# Mutating an antibody Fv against ribosome-binding factor A

The target is ribosome-binding factor A from the Parcubacteria group.

Target sequence: MNYRSERLTKVFEEELSRIIERELEFPGAIVTITSVQFSDKLEHANIGFSVFPSEKAEESLETLNENKFELRRTLAKKVTMKTMPQIDFKIDHGSENAAVVEKLLIDDNNK

Starting heavy chain (HC) and light chain (LC), each numbered sequentially: VH: EVKLHQSGAELVNPGASVKISCKAPGYTPSPINREWVKQRPGHGLEWIGEIRPRTGKPNYNEKFKDKATFTADTSSNTAYMQLSSLTSDDSAVYYCAKGQYKYWGQGTTVTVSS VL: DIELTQSPSSMYASLGERVTITCKASQDVHDSVNWFQQKPGKSPKTLIYHTDVLADGVPSRFSGSGSGQDYSLIISSLEFEDMGIYYCLQAYDDPLTFGGGTKLELK

This is the structural model for those sequences.
Amino acid sequence: MNYRSERLTKVFEEELSRIIERELEFPGAIVTITSVQFSDKLEHANIGFSVFPSEKAEESLETLNENKFELRRTLAKKVTMKTMPQIDFKIDHGSENAAVVEKLLIDDNNK
Amino acid sequence: EVKLHQSGAELVNPGASVKISCKAPGYTPSPINREWVKQRPGHGLEWIGEIRPRTGKPNYNEKFKDKATFTADTSSNTAYMQLSSLTSDDSAVYYCAKGQYKYWGQGTTVTVSS
Amino acid sequence: DIELTQSPSSMYASLGERVTITCKASQDVHDSVNWFQQKPGKSPKTLIYHTDVLADGVPSRFSGSGSGQDYSLIISSLEFEDMGIYYCLQAYDDPLTFGGGTKLELK
């Protein structure tokens, strides 16, 4: 029943994460998309993200918000949707430990 | 107010090249792209293309791909557009913009002498 | 290329009048429409982006609406400072394209 919706959410999250990583800088911080939640009519996508270290969270949110319309425009070229939802970013404080684990895995892979 | 600062007016000979700069203030957040627009007197606006400064990846309007070349210097928050093989049709005001045109430069007038 | 047709190309209006400028796209542009005001000798100034999002510092008498192929800029009560040329832009598909402009003059 919701298999296409779950696949769409995964593709959206993966492509948005790739665009953010490639095209934006977050000096002194690691920003990780943690969730994508579409509104009932796909008018909005609420994007949860985590930041390490957490002190950089508000600065990172500002960077994402300043670019959210260009992020949407870029994403619309890579994900097939009838209407690309508006993107709204929200800090996910509950996944701070997940961001730390991800950094440790990245460092291990690099050395 | 937040404004993009462009280089000054240019008077050039036919066949020459010109390079226009477009500098953003040194504030964060970092810009994702820089747009370029041509406006001839009384003729409206044409999109030339954009550049993604962090990757250096340009995206050109097909009409301008042999006319314009985009570069960027992320350390100075400056984007550049070079116009080559100038003709009288290239005489125009050129604007840069960012953030889905939320922010515009003041324009750079290029005049190609006859 | 997506063609944008603005209507009217020029108009006269009185102070306090409600003004509507339309922008018709040759295909669905999925709400990716921006509106600009340009005064003589000045760079364009963004009024509305994303169909209906008012830009910072723009008076609330400006609003935008539309969907699909049909979009409008509305000035609820015209003021003297609103004279100038208005343009729409579609940012849905490359190449990005502008409308031909609407010159708004005081009656």

Every structure and every effect on binding described here comes from computation, not from experiment.

Mutant 1. Do HC Ser30 to Asn and HC Ile32 to Leu make this Fv a better binder? Prediction: no, a far worse one. In the starting design, both residues hydrogen bond to target Asn67 through backbone, and Ile32 nestles against target Glu23, Leu24, Asn67, Glu70 and Leu71. The mutant cannot be placed reliably on the target. Leucine branches differently and may fit that site poorly, though either mutation could be responsible.

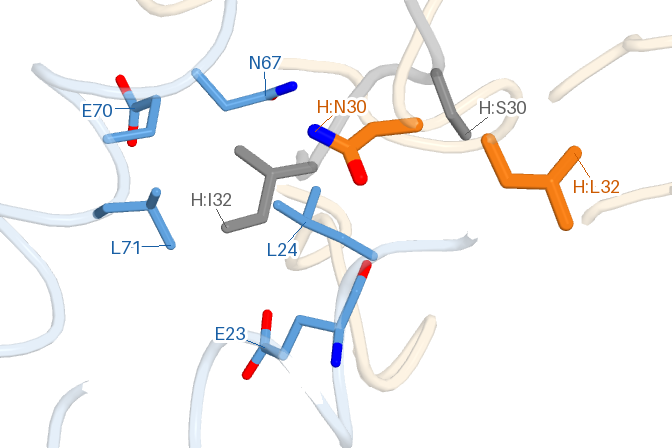
HC Ile32 to Leu and Ser30 to Asn, overlaid on the earlier pose near target Glu23, Leu24, Asn67, Glu70 and Leu71, with old side chains gray, new ones orange and target residues blue. Throughout, dashed lines are the polar contacts of just the one model drawn; a bond that most other predictions lack is treated as absent in the text.

Mutant 2. What are HC Asn33 to Lys and LC Tyr49 to Trp likely to do to binding? Prediction: diminish it greatly. HC Asn33 hydrogen bonds to target Glu70, and LC Tyr49, a framework residue, rests against target Phe69. Lysine's charge looks suitable, but both replacements are larger and may crowd the interface. No convincing pose emerges, so the starting design remains the working design.

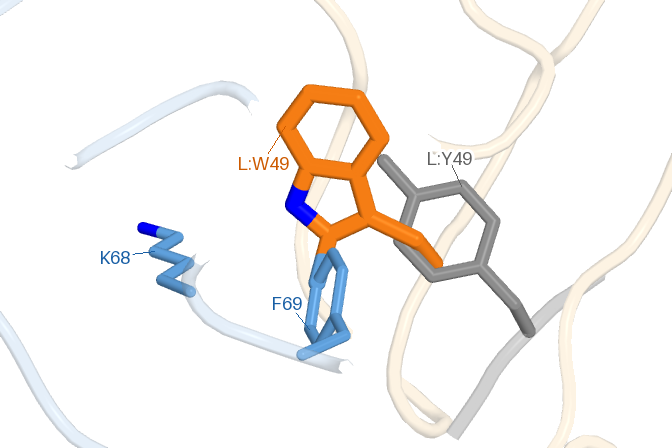
LC Tyr49 to Trp, beside target Lys68 and Phe69.

Mutant 3. Is the combination of HC Gln100 to Tyr and LC Asp93 to Gly affinity-enhancing, affinity-reducing or neutral? Prediction: affinity-enhancing. Like the glutamine before it, HC Tyr100 in CDR-H3 lies against target Phe69, and an aromatic ring is plausibly the better partner. LC position 93 has no lasting contact either way, while LC Ser32 gains a hydrogen bond to target Arg72. Their separate shares are unknown, and both mutations enter the working design.

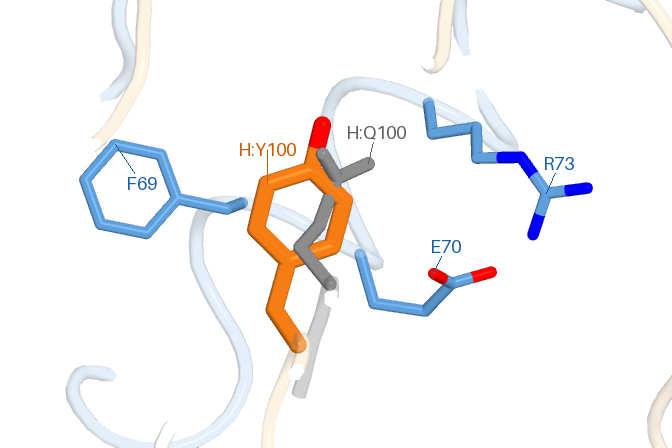
HC Gln100 to Tyr, with target Phe69, Glu70 and Arg73.

Mutant 4. Could HC Arg52 to Ser and HC Tyr100 to His boost binding? Prediction: no, they likely reduce it. HC Arg52 in CDR-H2 forms salt bridges with target Glu23 and Glu70 and hydrogen bonds to Thr74, whereas serine manages only a hydrogen bond to Glu23. HC His100 stays against target Phe69 and adds a hydrogen bond to Glu70, but HC Pro29 and Asn33 lose some packing. The missing salt bridges are a plausible cause.

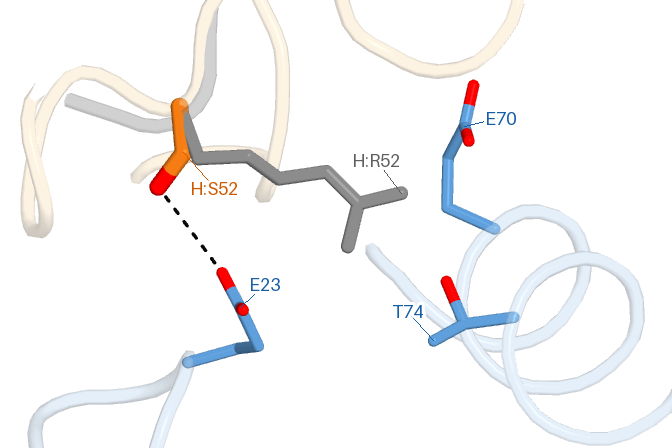
HC Arg52 to Ser, with target Glu23, Glu70 and Thr74.

Mutant 5. Would you expect HC Pro29 to Ile and LC Asp52 to Glu to loosen the Fv's hold? Prediction: no, the hold is about the same. HC Pro29 leans on target Glu62, Thr63 and Glu66, and isoleucine gives up those contacts. LC position 52 makes no steady contact as either acid. The proline's packing may therefore matter little. The working design stays as it is.

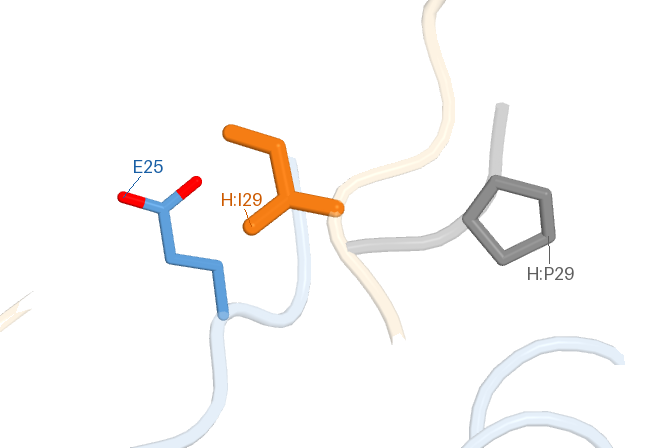
HC Pro29 to Ile near target Glu25, with the old binder overlaid on the new pose.

Mutant 6. Does the Fv bind better with HC Asn33 to Arg and HC Glu35 to Trp? Prediction: no, much worse. The mutations remove the asparagine that hydrogen bonds to target Glu70 and a glutamate that pairs with target Arg73. No dependable complex is found. Relieving repulsion between HC Glu35 and target Glu70 might have helped, but two bulky side chains probably need more room than is available.

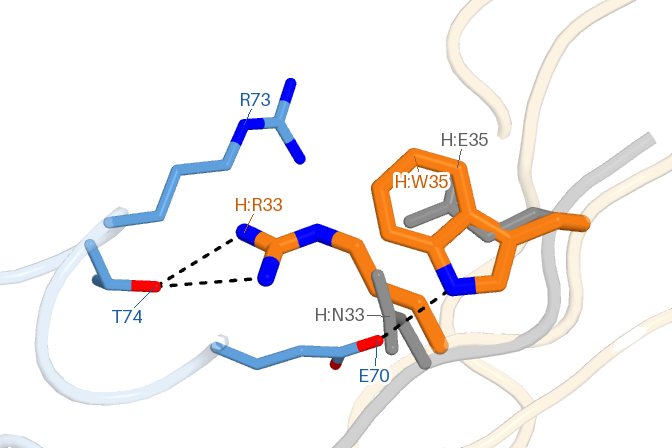
HC Asn33 to Arg and Glu35 to Trp, facing target Glu70, Arg73 and Thr74.

Mutant 7. Do HC Gly99 to Ala and LC Asp94 to Pro make a better binder? Prediction: no, a much poorer one. HC Gly99 only grazes target Glu66, but LC Asp94 in CDR-L3 forms salt bridges with target Arg73 and Lys77. Proline cannot supply that charge, and both mutations restrict the backbone. Either effect could explain why the mutant has no trustworthy pose.

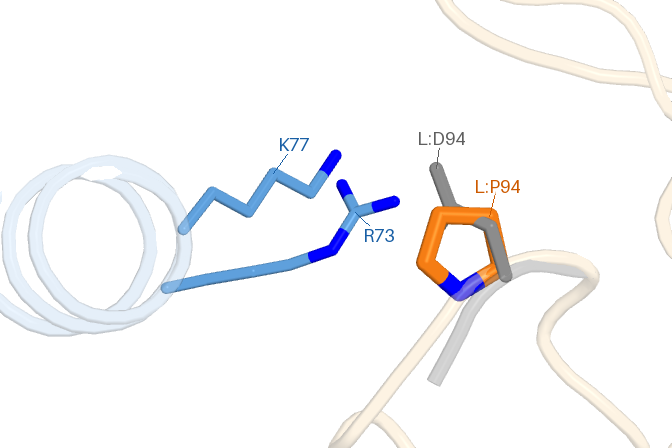
LC Asp94 to Pro, overlaid on the earlier pose beside target Arg73 and Lys77.

Mutant 8. How are HC Ser30 to Arg and LC Ser32 to Arg likely to affect binding? Prediction: they weaken it sharply. HC Ser30 has its backbone hydrogen bond with target Asn67, and LC Ser32 hydrogen bonds to target Arg72. The mutant's placement is uncertain. Both sites may favor small residues, and LC Arg32 could also repel target Arg72.

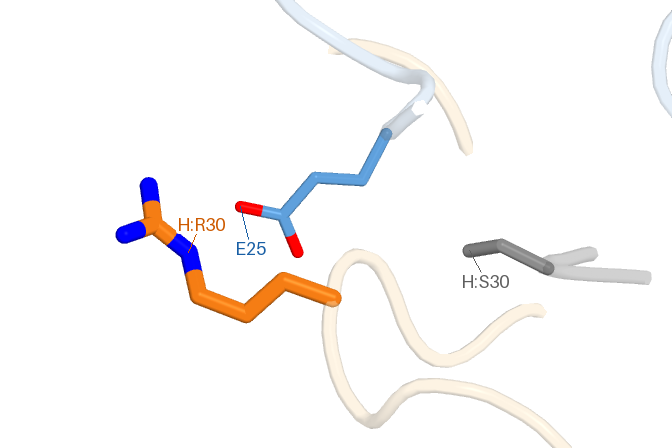
HC Ser30 to Arg, overlaid on the earlier pose near target Glu25.

Mutant 9. Do HC Ser30 to Leu and HC Ile32 to Glu enhance affinity, reduce it or leave it alone? Prediction: they reduce it. HC Leu30 loses the bond to target Asn67. HC Glu32 abandons the site around target Leu24 and Leu71 and sits near Glu66, a like charge. LC His30 gains a backbone hydrogen bond with target Gln86, but HC Pro29 loses packing and HC Glu35 its salt bridge. An acid seems ill suited to replace this hydrophobic anchor.

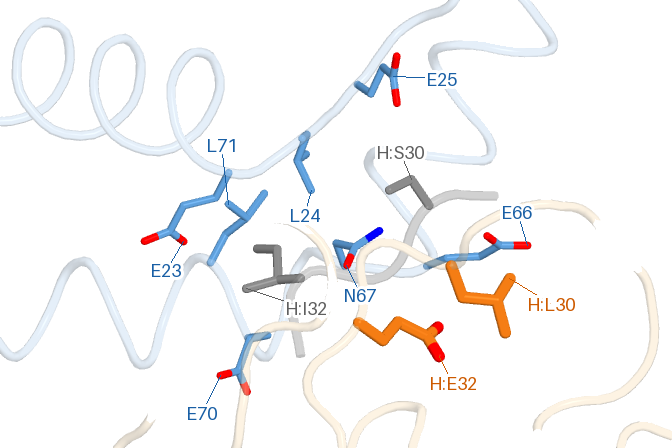
HC Ile32 to Glu and Ser30 to Leu, with target Glu23, Leu24, Glu25, Glu66, Asn67, Glu70 and Leu71.

Mutant 10. Could HC Thr55 to Tyr and LC Ala91 to Tyr strengthen binding? Prediction: no, it likely drops steeply. HC Thr55 just brushes target Arg22 and Glu23, as LC Ala91 does target Arg73. No credible pose results with the tyrosines. A light contact need not mean there is space for a ring.

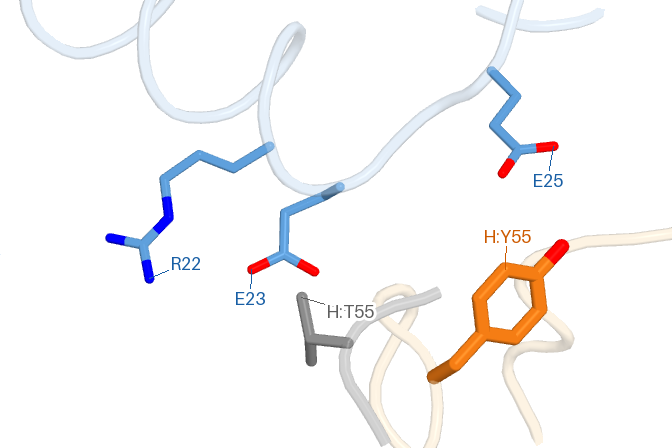
HC Thr55 to Tyr, near target Arg22, Glu23 and Glu25.

Mutant 11. Would HC Asn33 to Asp and LC Ala91 to Met loosen the hold? Prediction: yes, a great deal. Aspartate matches the size of HC Asn33 but trades a hydrogen bond donor for a negative charge beside target Glu70. Methionine adds bulk near target Arg73. The complex cannot be modelled with confidence, and repulsion or crowding could be why.

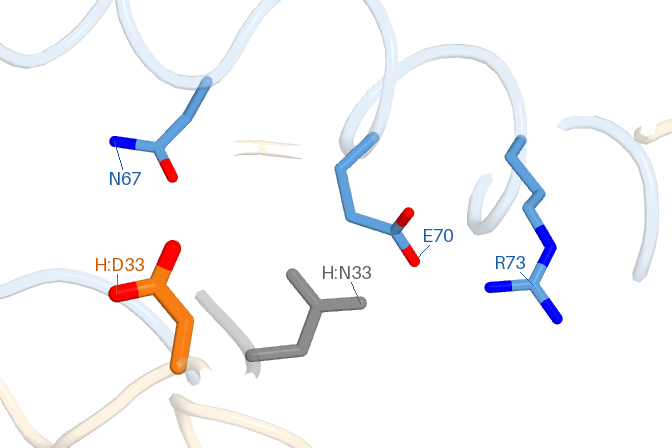
HC Asn33 to Asp, overlaid on the earlier pose with target Asn67, Glu70 and Arg73.

Mutant 12. Is binding better with HC Ile32 to Leu and HC Lys102 to Gly? Prediction: no, far worse. Glycine removes the salt bridge from HC Lys102 to target Glu66, while leucine reshapes the anchor near target Leu24 and Leu71. As in mutant 1, no reliable pose is found. That casts suspicion on leucine, although it is never tested alone.

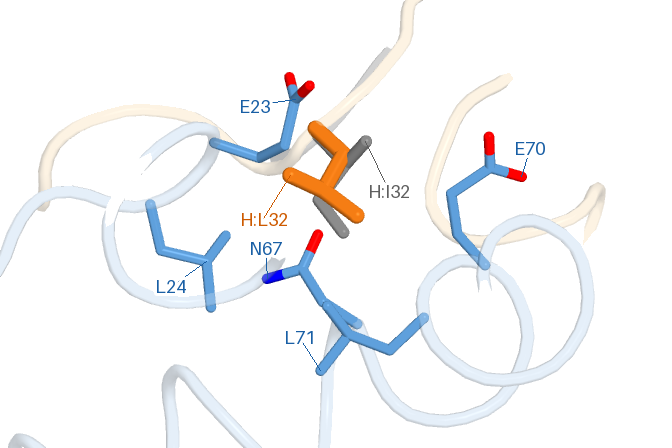
HC Ile32 to Leu, among target Glu23, Leu24, Asn67, Glu70 and Leu71.

Mutant 13. Do HC Arg52 to Gly and LC Ser32 to His improve the binder? Prediction: no, they make it much worse. Glycine cannot bridge target Glu23 and Glu70, and histidine replaces the small residue bonded to target Arg72. The mutant settles into no clear pose. Together with mutant 4, this suggests that HC position 52 benefits from a positive charge.

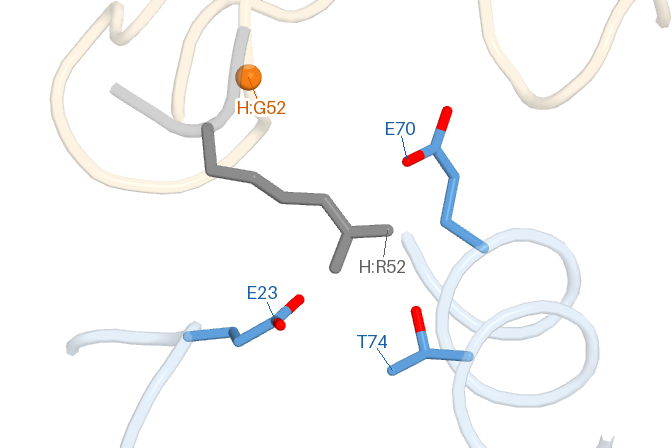
HC Arg52 to Gly, with target Glu23, Glu70 and Thr74.

Mutant 14. What should HC Pro31 to Ala and HC Asn59 to Asp do to binding? Prediction: enhance it greatly. HC position 31 goes from skimming target Asn67 to also skimming Glu23 and Leu24. HC position 59, which lightly touched target Arg73 and Lys77, now reaches only Lys77. Elsewhere, HC Ser30 gains packing and a hydrogen bond to the backbone of target Glu25, and HC Tyr100 adds contact with Glu70. HC Glu35 loses both its salt bridge and its like-charge contact, and LC Ser32 its hydrogen bond. Removing proline may let CDR-H1 settle better, but neither mutation is isolated. Both join the working design.

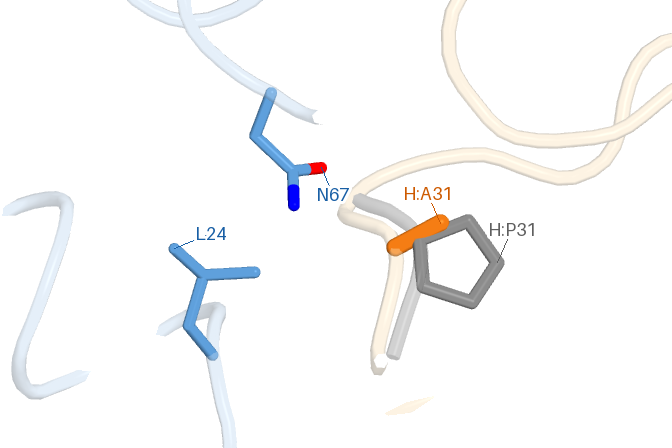
HC Pro31 to Ala, beside target Leu24 and Asn67.

Mutant 15. Is pairing HC Arg52 to Lys with HC Asp59 to Asn affinity-enhancing, affinity-reducing or neutral? Prediction: affinity-enhancing. HC Lys52 keeps the salt bridges to target Glu23 and Glu70. It gives up arginine's contacts with target Thr74 but no longer sits close to Arg73, which may ease repulsion. HC Asn59 regains its faint contact with target Arg73, HC Arg54 gains a hydrogen bond to the backbone of target Arg22, and HC Tyr103 loses packing on target Glu66. This becomes the working design, so the aspartate appears dispensable.

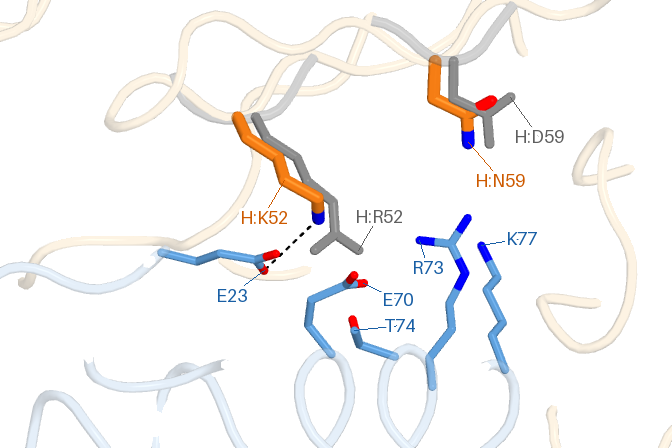
HC Arg52 to Lys and Asp59 to Asn, with target Glu23, Glu70, Arg73, Thr74 and Lys77.

Mutant 16. Could LC Tyr49 to Phe and LC Ala91 to Trp boost binding? Prediction: no, they likely reduce it greatly. LC Phe49 still meets target Phe69, and LC Trp91 adds packing against Phe69 and Arg73. However, HC Lys52 loses its salt bridge to target Glu70, and HC Glu35 again sits near that acid. The larger ring may disturb the charge pairing, and every mutant that enlarges LC Ala91 fares much worse.

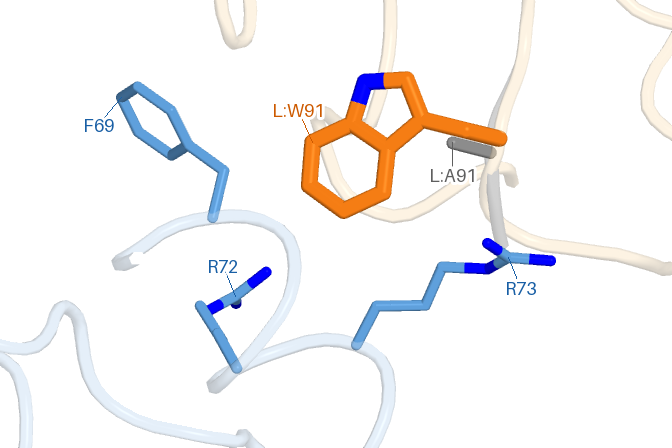
LC Ala91 to Trp, with target Phe69, Arg72 and Arg73.

The best design is mutant 15, predicted to bind far better than the start. It carries HC Pro31 to Ala, HC Arg52 to Lys, HC Gln100 to Tyr and LC Asp93 to Gly.

Final sequence: VH: EVKLHQSGAELVNPGASVKISCKAPGYTPSAINREWVKQRPGHGLEWIGEIKPRTGKPNYNEKFKDKATFTADTSSNTAYMQLSSLTSDDSAVYYCAKGYYKYWGQGTTVTVSS VL: DIELTQSPSSMYASLGERVTITCKASQDVHDSVNWFQQKPGKSPKTLIYHTDVLADGVPSRFSGSGSGQDYSLIISSLEFEDMGIYYCLQAYGDPLTFGGGTKLELK

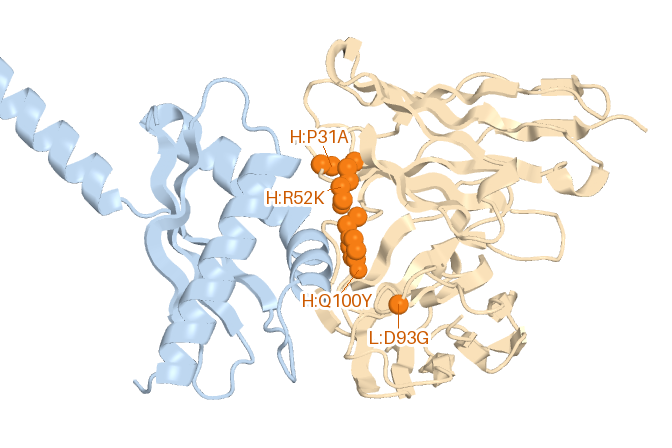
The whole final complex, with the target pale blue, the binder pale orange and side chains that differ from the start as orange spheres.

So what does this target want? The predictions favor isoleucine at HC 32 against target Leu24 and Leu71, with small Ser30 and Ala31 beside it and a neutral donor, HC Asn33, facing target Glu70. They favor rings around target Phe69, supplied by HC Tyr100, LC Tyr49 and LC His50. They also favor matched charges: HC Lys52 for target Glu23 and Glu70, HC Lys102 for Glu66, LC Asp94 for Arg73 and Lys77, and the never-mutated HC Glu50 for Arg73.

They disfavor extra bulk at HC 30, HC 33, LC 32 and LC 91, leucine at HC 32, acids at HC 32 or 33, and loss of the positive charge at HC 52. Because every mutation comes in a pair, each of these preferences remains an inference.